# Nanobody variants against a Vibrio DUF3316 protein

The target was a DUF3316 domain-containing protein from Vibrio.

Target sequence: MKRLLNLKTLLTITAASLSSMAFAGGYQWTTDEKTIEGHVVSSKAAAYREGLNMIMYFENLDSRQLSRFLTSQTDEADRSSVSIEDATVFVDEYLKRNGDIVYQPIMNVSYSYRSLISPDRQ

Starting nanobody, the first template (both chains numbered sequentially): QVQLQESGGGLVQPGGSLRLSCAASGSIDSDHDMGWYRQAPGKQREPVAISFDDGDTTYAEPVKGRFTISRDNAQNKVYLQMNSLKPEDTAVYYCWLLFPKNFYSSWGQGTQVTVSS

Every structure and every effect on binding described here came from computation, with no experiment behind it.

## CDR3 and the salt bridge to target Arg68

The first variant combined Asn102→Arg and Phe103→Met in the binder's CDR3. Asn102 had only grazed target Glu37, while Phe103 lay against target Ile36, Met54, Tyr57 and Phe58. On a quick pass, the pair seemed to hurt predicted binding badly. The variant could not be placed reliably. A flexible methionine may have filled that hydrophobic patch poorly, though the arginine's effect could not be separated.

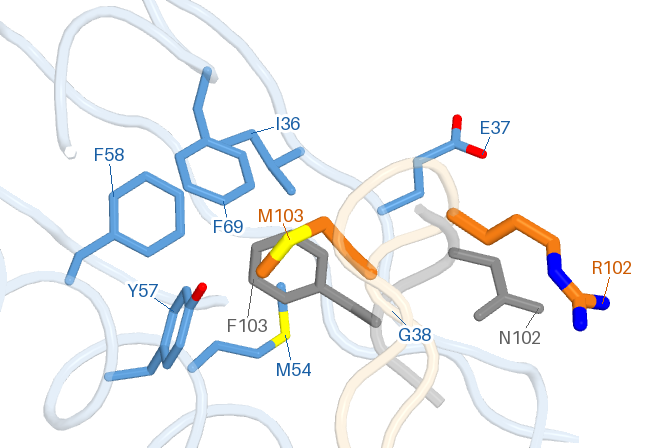
Phe103→Met and Asn102→Arg near target Ile36, Met54, Tyr57 and Phe58, with old side chains gray, new ones orange and target residues blue. Only one of the repeated predictions is pictured each time, with dashes for its possible hydrogen bonds; the text counts only contacts that most of the models share.

Asp54→Glu and Tyr104→Leu changed the binder's salt bridge to target Arg68 and its ring against target His39. Together they probably impaired binding, according to the prediction. No dependable pose emerged. Glutamate keeps the charge but reaches farther, and leucine lacks a polar group, so either could have been a poor match.

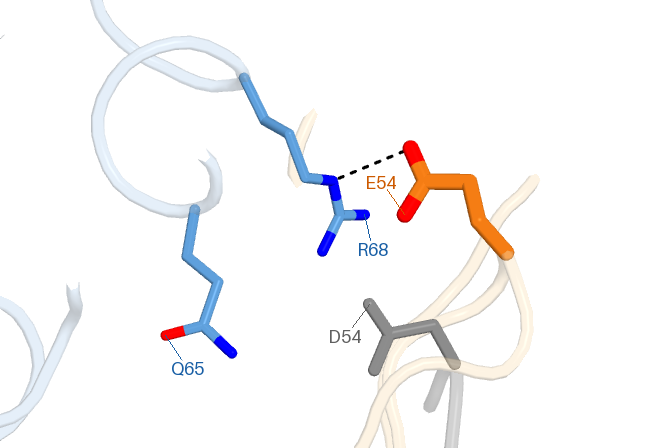
Asp54→Glu beside target Gln65 and Arg68.

Ser105→Leu, made alone, replaced a residue that hydrogen-bonded to target Glu50. With it, the modelled binder held the target less firmly. Its position became uncertain, plausibly because a larger, greasy side chain now faced a carboxylate and could offer it no hydrogen bond.

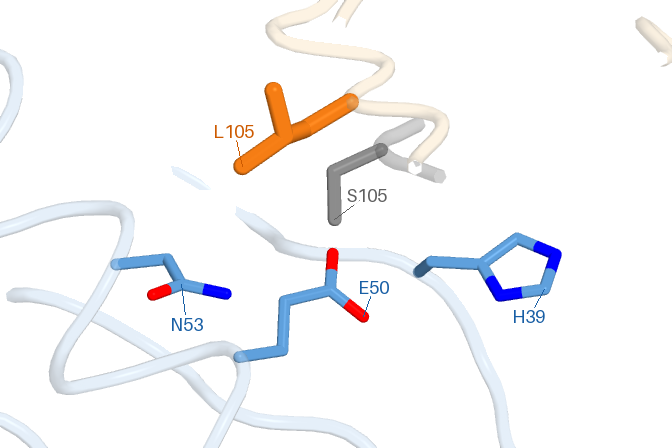
Ser105→Leu among target His39, Glu50 and Asn53.

## CDR2 and the polar contacts

Asp56→Ser removed a negative charge close to target Asp62, and Thr58→Asn replaced a residue that just brushed target Asn60. Recognition of the target was predicted to continue about unaltered. Binder Asn58 hydrogen-bonded to the target's Asn60 backbone and Gln65, which binder Ser56 touched only lightly. The contacts did not explain why this brought no gain, and the template stayed.

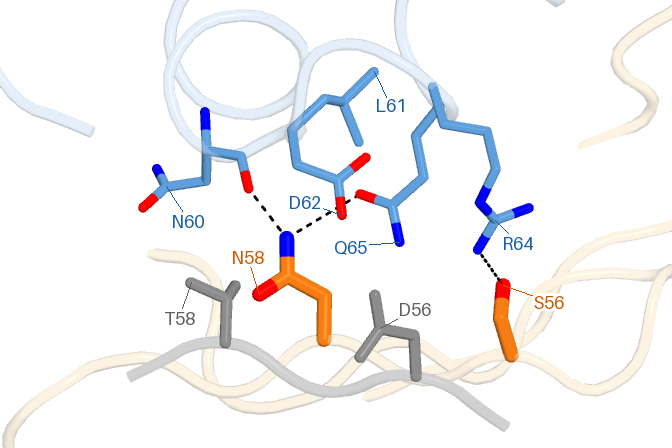
Thr58→Asn and Asp56→Ser near target Asn60, Asp62, Arg64 and Gln65.

Asp33→Ser in CDR1 and Ser105→Ile altered the binder's hydrogen-bond partners for target Tyr57 and Glu50, respectively. When introduced, they severely impaired computed binding. The complex was left ill-defined. Serine may have been too short to reach the tyrosine, and isoleucine, like leucine, put hydrocarbon beside an acid.

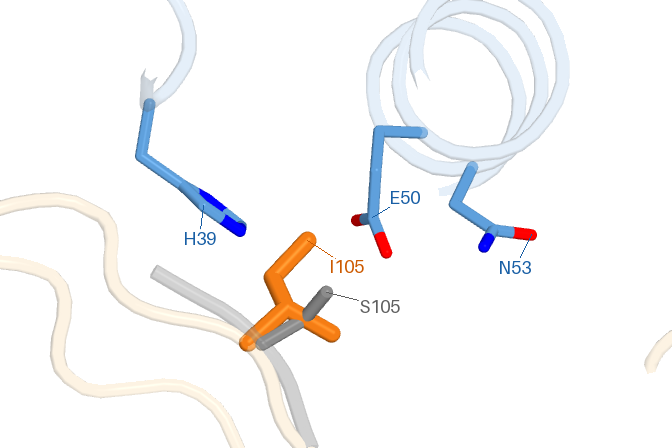
Ser105→Ile laid onto the template's pose, near target His39, Glu50 and Asn53.

Phe52→Thr and Asp54→His replaced a ring resting on target Tyr57 and Leu61 and the acid paired with target Arg68. At first look, the pair seemed to hurt predicted binding greatly. No trustworthy arrangement was found, perhaps because hydrophobic surface and charge complementarity were given up together.

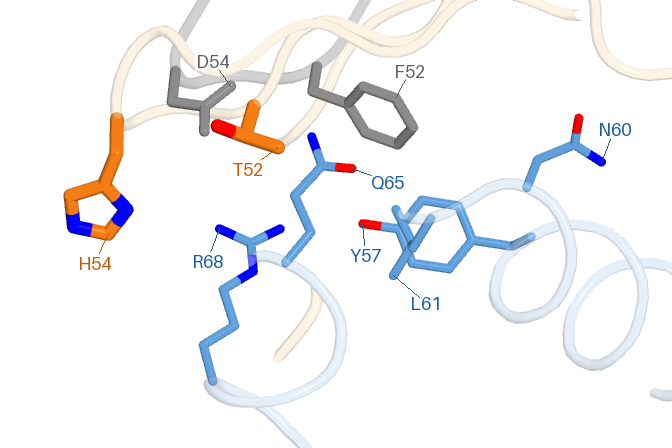
Phe52→Thr and Asp54→His facing target Tyr57, Leu61, Gln65 and Arg68.

## Around target Tyr57 and His39

Thr58→Val came with Leu98→Phe. The binder's threonine had skimmed target Asn60, and its leucine had leaned on target Tyr57. The prediction was that they probably impaired binding, and by a wide margin. The docking was unresolved. Phenylalanine may have crowded the tyrosine, while valine removed a hydroxyl from a polar neighborhood.

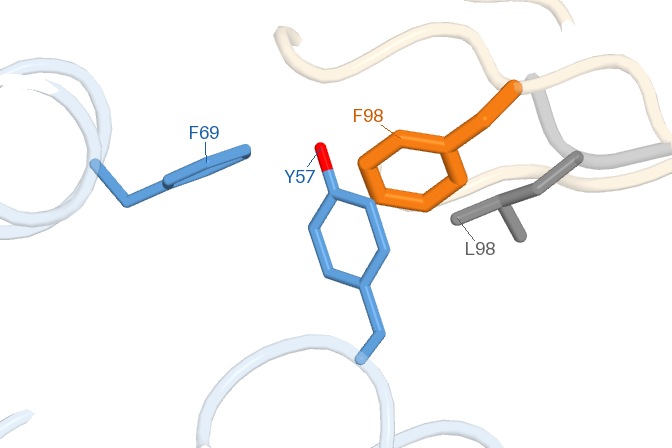
Leu98→Phe beside target Tyr57 and Phe69.

Asp33→Asn and Tyr104→His changed the residues that hydrogen-bonded to target Tyr57 and touched target His39. With both, the binder was expected to hold the target far less firmly. It found no settled position. A neutral amide generally accepts a tyrosine's hydrogen bond more weakly than a carboxylate does, but the histidine could also have been responsible.

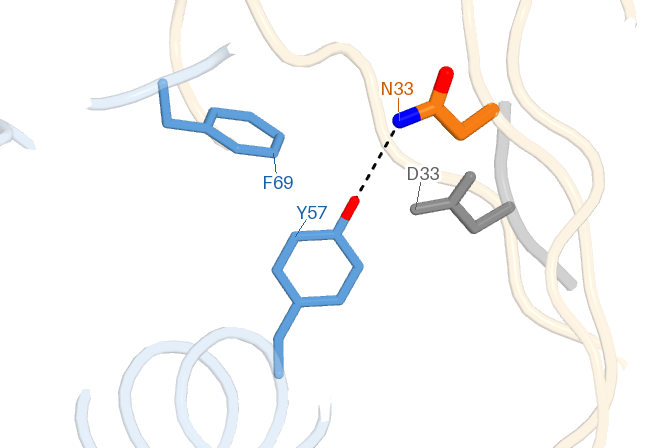
Asp33→Asn near target Tyr57 and Phe69.

Phe52→Leu and Phe103→His replaced the binder's rings on either side of target Tyr57, the first also touching target Leu61 and the second target Ile36, Met54 and Phe58. Predicted recognition deteriorated sharply. The pose was too uncertain to read. Leucine offers less flat surface, and histidine probably suited the oily patch poorly.

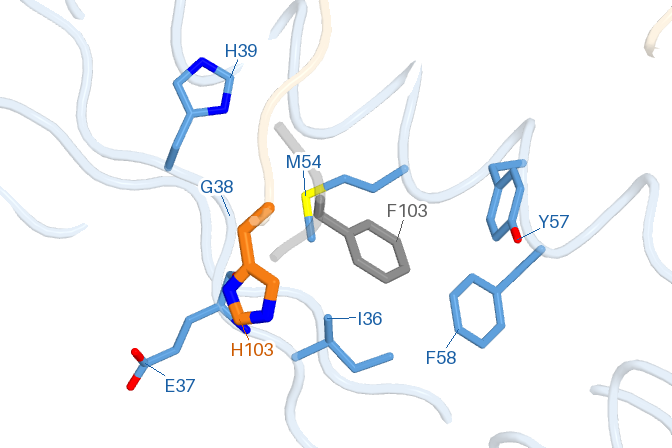
Phe103→His laid onto the template's pose, among target Ile36, Met54, Tyr57 and Phe58.

Asp33→Trp and Phe103→Leu again changed the hydrogen-bond partner of target Tyr57 and the ring in the hydrophobic patch. Once introduced, they impaired modelled binding. No reliable contacts could be assigned. Tryptophan's bulk may have been hard to accommodate, or leucine too small to replace the ring.

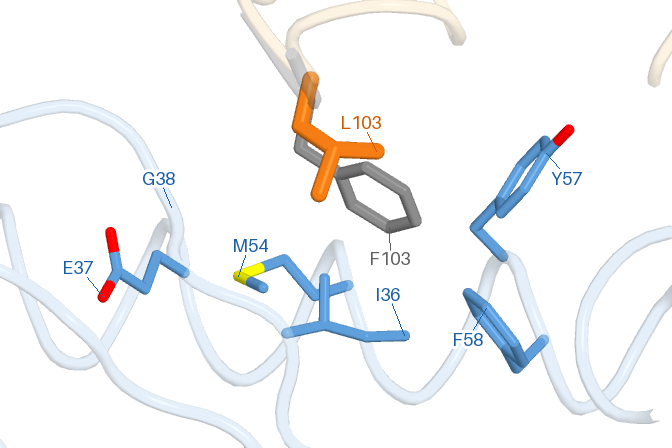
Phe103→Leu laid onto the template's pose, by target Ile36, Met54, Tyr57 and Phe58.

Leu98→Ile and Tyr104→Gln altered the side chains lying against target Tyr57 and His39, respectively. A quick pass suggested that they helped predicted binding, and the variant became the template. Both new residues kept those partners. Binder Tyr37 and Trp107 also met target Met56, and binder Ser105 gained a hydrogen bond to target Asn53. The pair may have let the nanobody sit more snugly on the helix, though neither mutation could be credited alone.

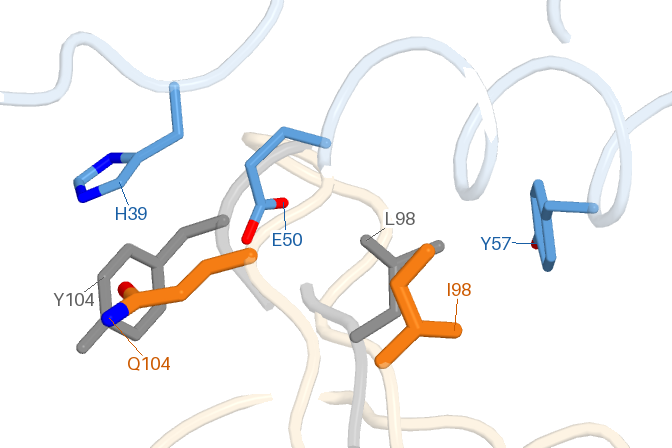
Leu98→Ile and Tyr104→Gln with target His39, Glu50 and Tyr57.

## Target Asn60, Phe69 and the CDR3 loop

Thr58→Asn was next paired with Pro100→Ile. In this template, binder Thr58 touched target Asn60 and hydrogen-bonded to its backbone, while binder Pro100 rested on target Phe69. The pair probably improved binding, by the computed result, and was carried forward. Asn58 kept the backbone bond and Ile100 the ring contact, although binder Phe52 left target Tyr57 and binder Ser105 lost its bond to target Asn53. Isoleucine may have covered the ring better, but its contribution was not isolated.

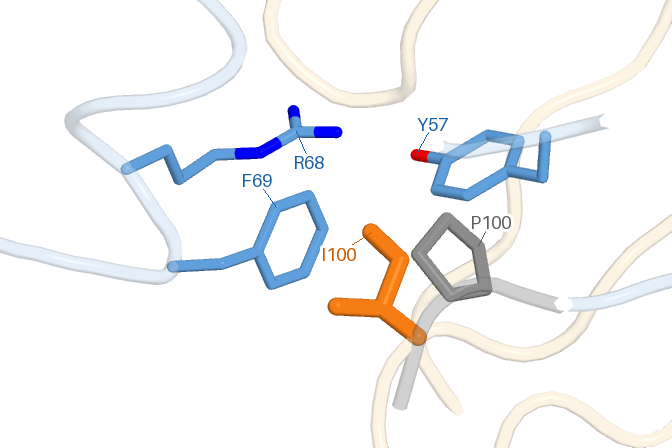
Pro100→Ile near target Tyr57, Arg68 and Phe69.

Thr57→Asp changed a binder residue with no lasting target contact, and Phe103→Met changed the ring that now touched target Ile36, Met54, Tyr57, Phe58 and Phe69. With these, the modelled binder held the target much less firmly. Asp57 still had no steady partner, and the pose shifted. Met103 met target Lys34, Ile36 and Phe69, away from Met54, Tyr57 and Phe58, and binder Asn102 lost its backbone bond to target His39. This suggested that the ring had anchored the loop, although the added charge might also have mattered.

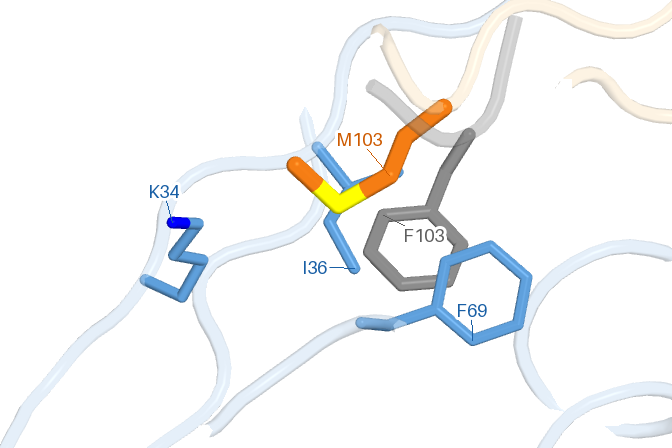
Phe103→Met by target Lys34, Ile36 and Phe69, with the old binder laid onto the new pose.

Asn58→Thr and Asn102→Lys replaced residues that hydrogen-bonded to the target's Asn60 backbone and to its His39, the latter partly backbone to backbone. Recognition was expected to deteriorate. Thr58 made no steady contact, and Lys102 only skirted target Glu37, Gly38 and His39. New salt bridges from binder Asp54 and Asp56 to target Arg64 apparently did not make up for the lost hydrogen bonds.

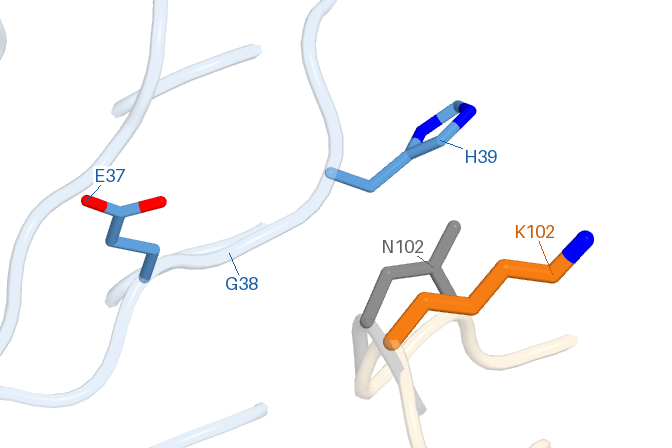
Asn102→Lys alongside target Glu37, Gly38 and His39.

Ile98→Lys and Ser105→Asp put charges into CDR3. Binder Ile98 had lain against target Tyr57, while Ser105 touched target Asn53 and bonded through its backbone to target Glu50. When introduced, the pair greatly impaired predicted binding. No convincing complex formed in the model. Burying lysine would likely have been costly, and aspartate may have repelled Glu50.

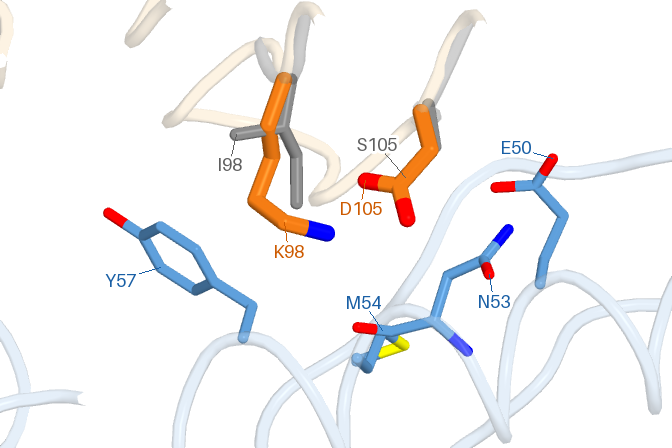
Ser105→Asp and Ile98→Lys laid onto the template's pose, near target Glu50, Asn53, Met54 and Tyr57.

## The target surface from Glu50 to Phe69

Phe52→Gln replaced the ring against target Leu61 and Gln65, and Ser105→Lys the small residue beside target Glu50 and Asn53. On first inspection, they seemed to hurt computed binding badly. The binder's placement was doubtful. Lysine complemented the glutamate's charge but may have been too long, and glutamine gave up hydrophobic surface.

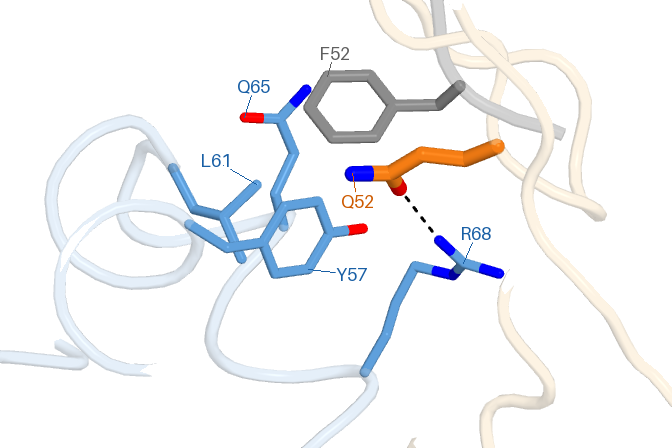
Phe52→Gln among target Tyr57, Leu61, Gln65 and Arg68.

Asp56→Gln and Ile100→Tyr changed the binder's hydrogen-bond partner for target Gln65 and its contact with target Phe69. In the model, they probably impaired binding. Gln56 kept the hydrogen bond, but Tyr100 lay against target Tyr57 instead of Phe69, and binder Pro47 left target Asn60. Losing those contacts may have outweighed new hydrogen bonds from binder Tyr37 to target Asn60 and binder Asn58 to target Gln65.

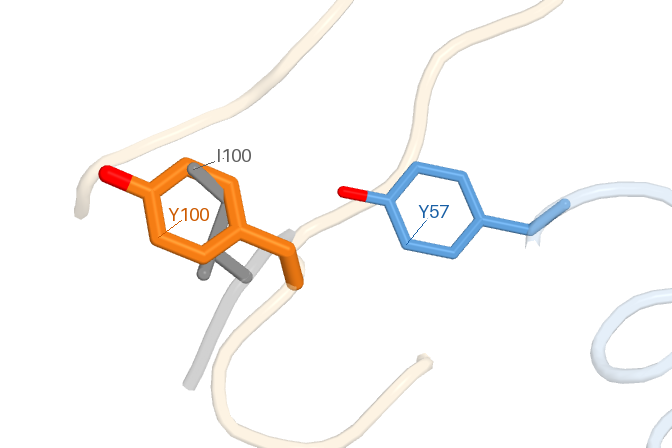
Ile100→Tyr beside target Tyr57, with the old binder laid onto the new pose.

Ile50→Thr, alone in CDR2, replaced a side chain that scarcely reached target Asn60. With it, the binder was predicted to hold the target more firmly, and the mutation was kept. Thr50 hydrogen-bonded to Asn60, binder Asp56 gained a salt bridge to target Arg64, and binder Asn58 bonded to target Gln65. Threonine retains isoleucine's branching while adding a hydroxyl, which probably suited the target's amide better.

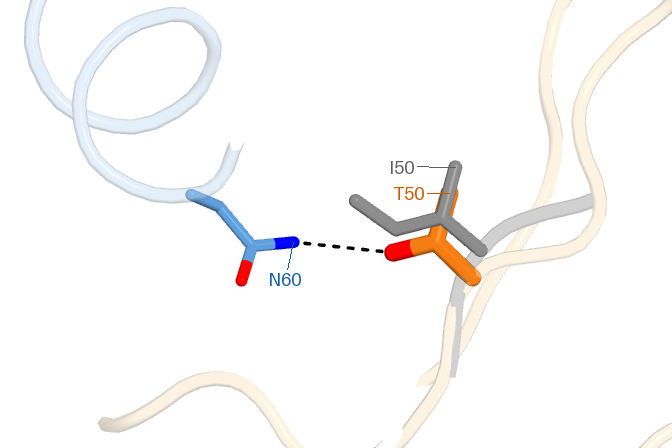
Ile50→Thr next to target Asn60.

## What the target wants from a binder

The best design carried Ile50→Thr, Thr58→Asn, Leu98→Ile, Pro100→Ile and Tyr104→Gln. Its predicted binding was far better than the starting nanobody's, and its interface was modelled with confidence.

Final sequence: QVQLQESGGGLVQPGGSLRLSCAASGSIDSDHDMGWYRQAPGKQREPVATSFDDGDTNYAEPVKGRFTISRDNAQNKVYLQMNSLKPEDTAVYYCWLIFIKNFQSSWGQGTQVTVSS

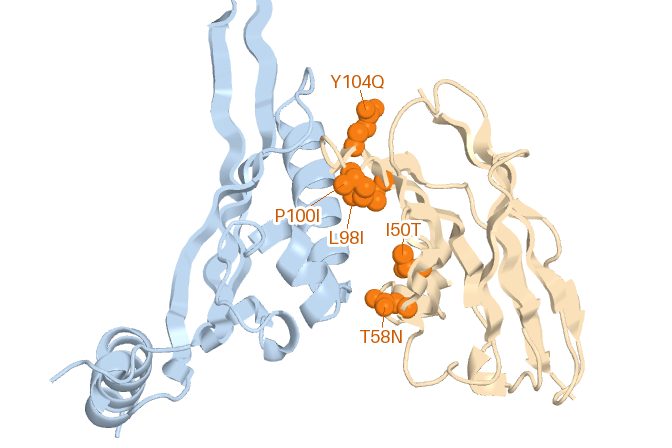
The final complex, with the target pale blue, the binder pale orange and the mutated side chains as orange spheres.

The predictions favored a hydrophobic center around target Tyr57. Binder Phe103 filled the patch formed with target Ile36, Met54, Phe58 and Phe69, while binder Trp96 and Ile98 lay against Tyr57 and binder Asp33 hydrogen-bonded to it. Binder Ile100 covered target Phe69, Phe52 met target Leu61, and framework Tyr37 and Trp107 rested on target Met56.

Around that center, they favored compact polar side chains: binder Thr50 and Asn58 for target Asn60 and Gln65, Asn102 and Gln104 for target His39, and Ser105 for target Glu50 and Asn53. Binder Asp54 and Asp56 supplied the acids for target Arg68 and Arg64.

The predictions argued against replacing binder Phe52, Phe103, Asp33 or Asp54, enlarging Ser105, placing a ring or charge at binder position 98, or putting a long basic residue at 102. Of these cautions, only the one on Ser105 had support from a single mutation, and the rest were inferred from pairs.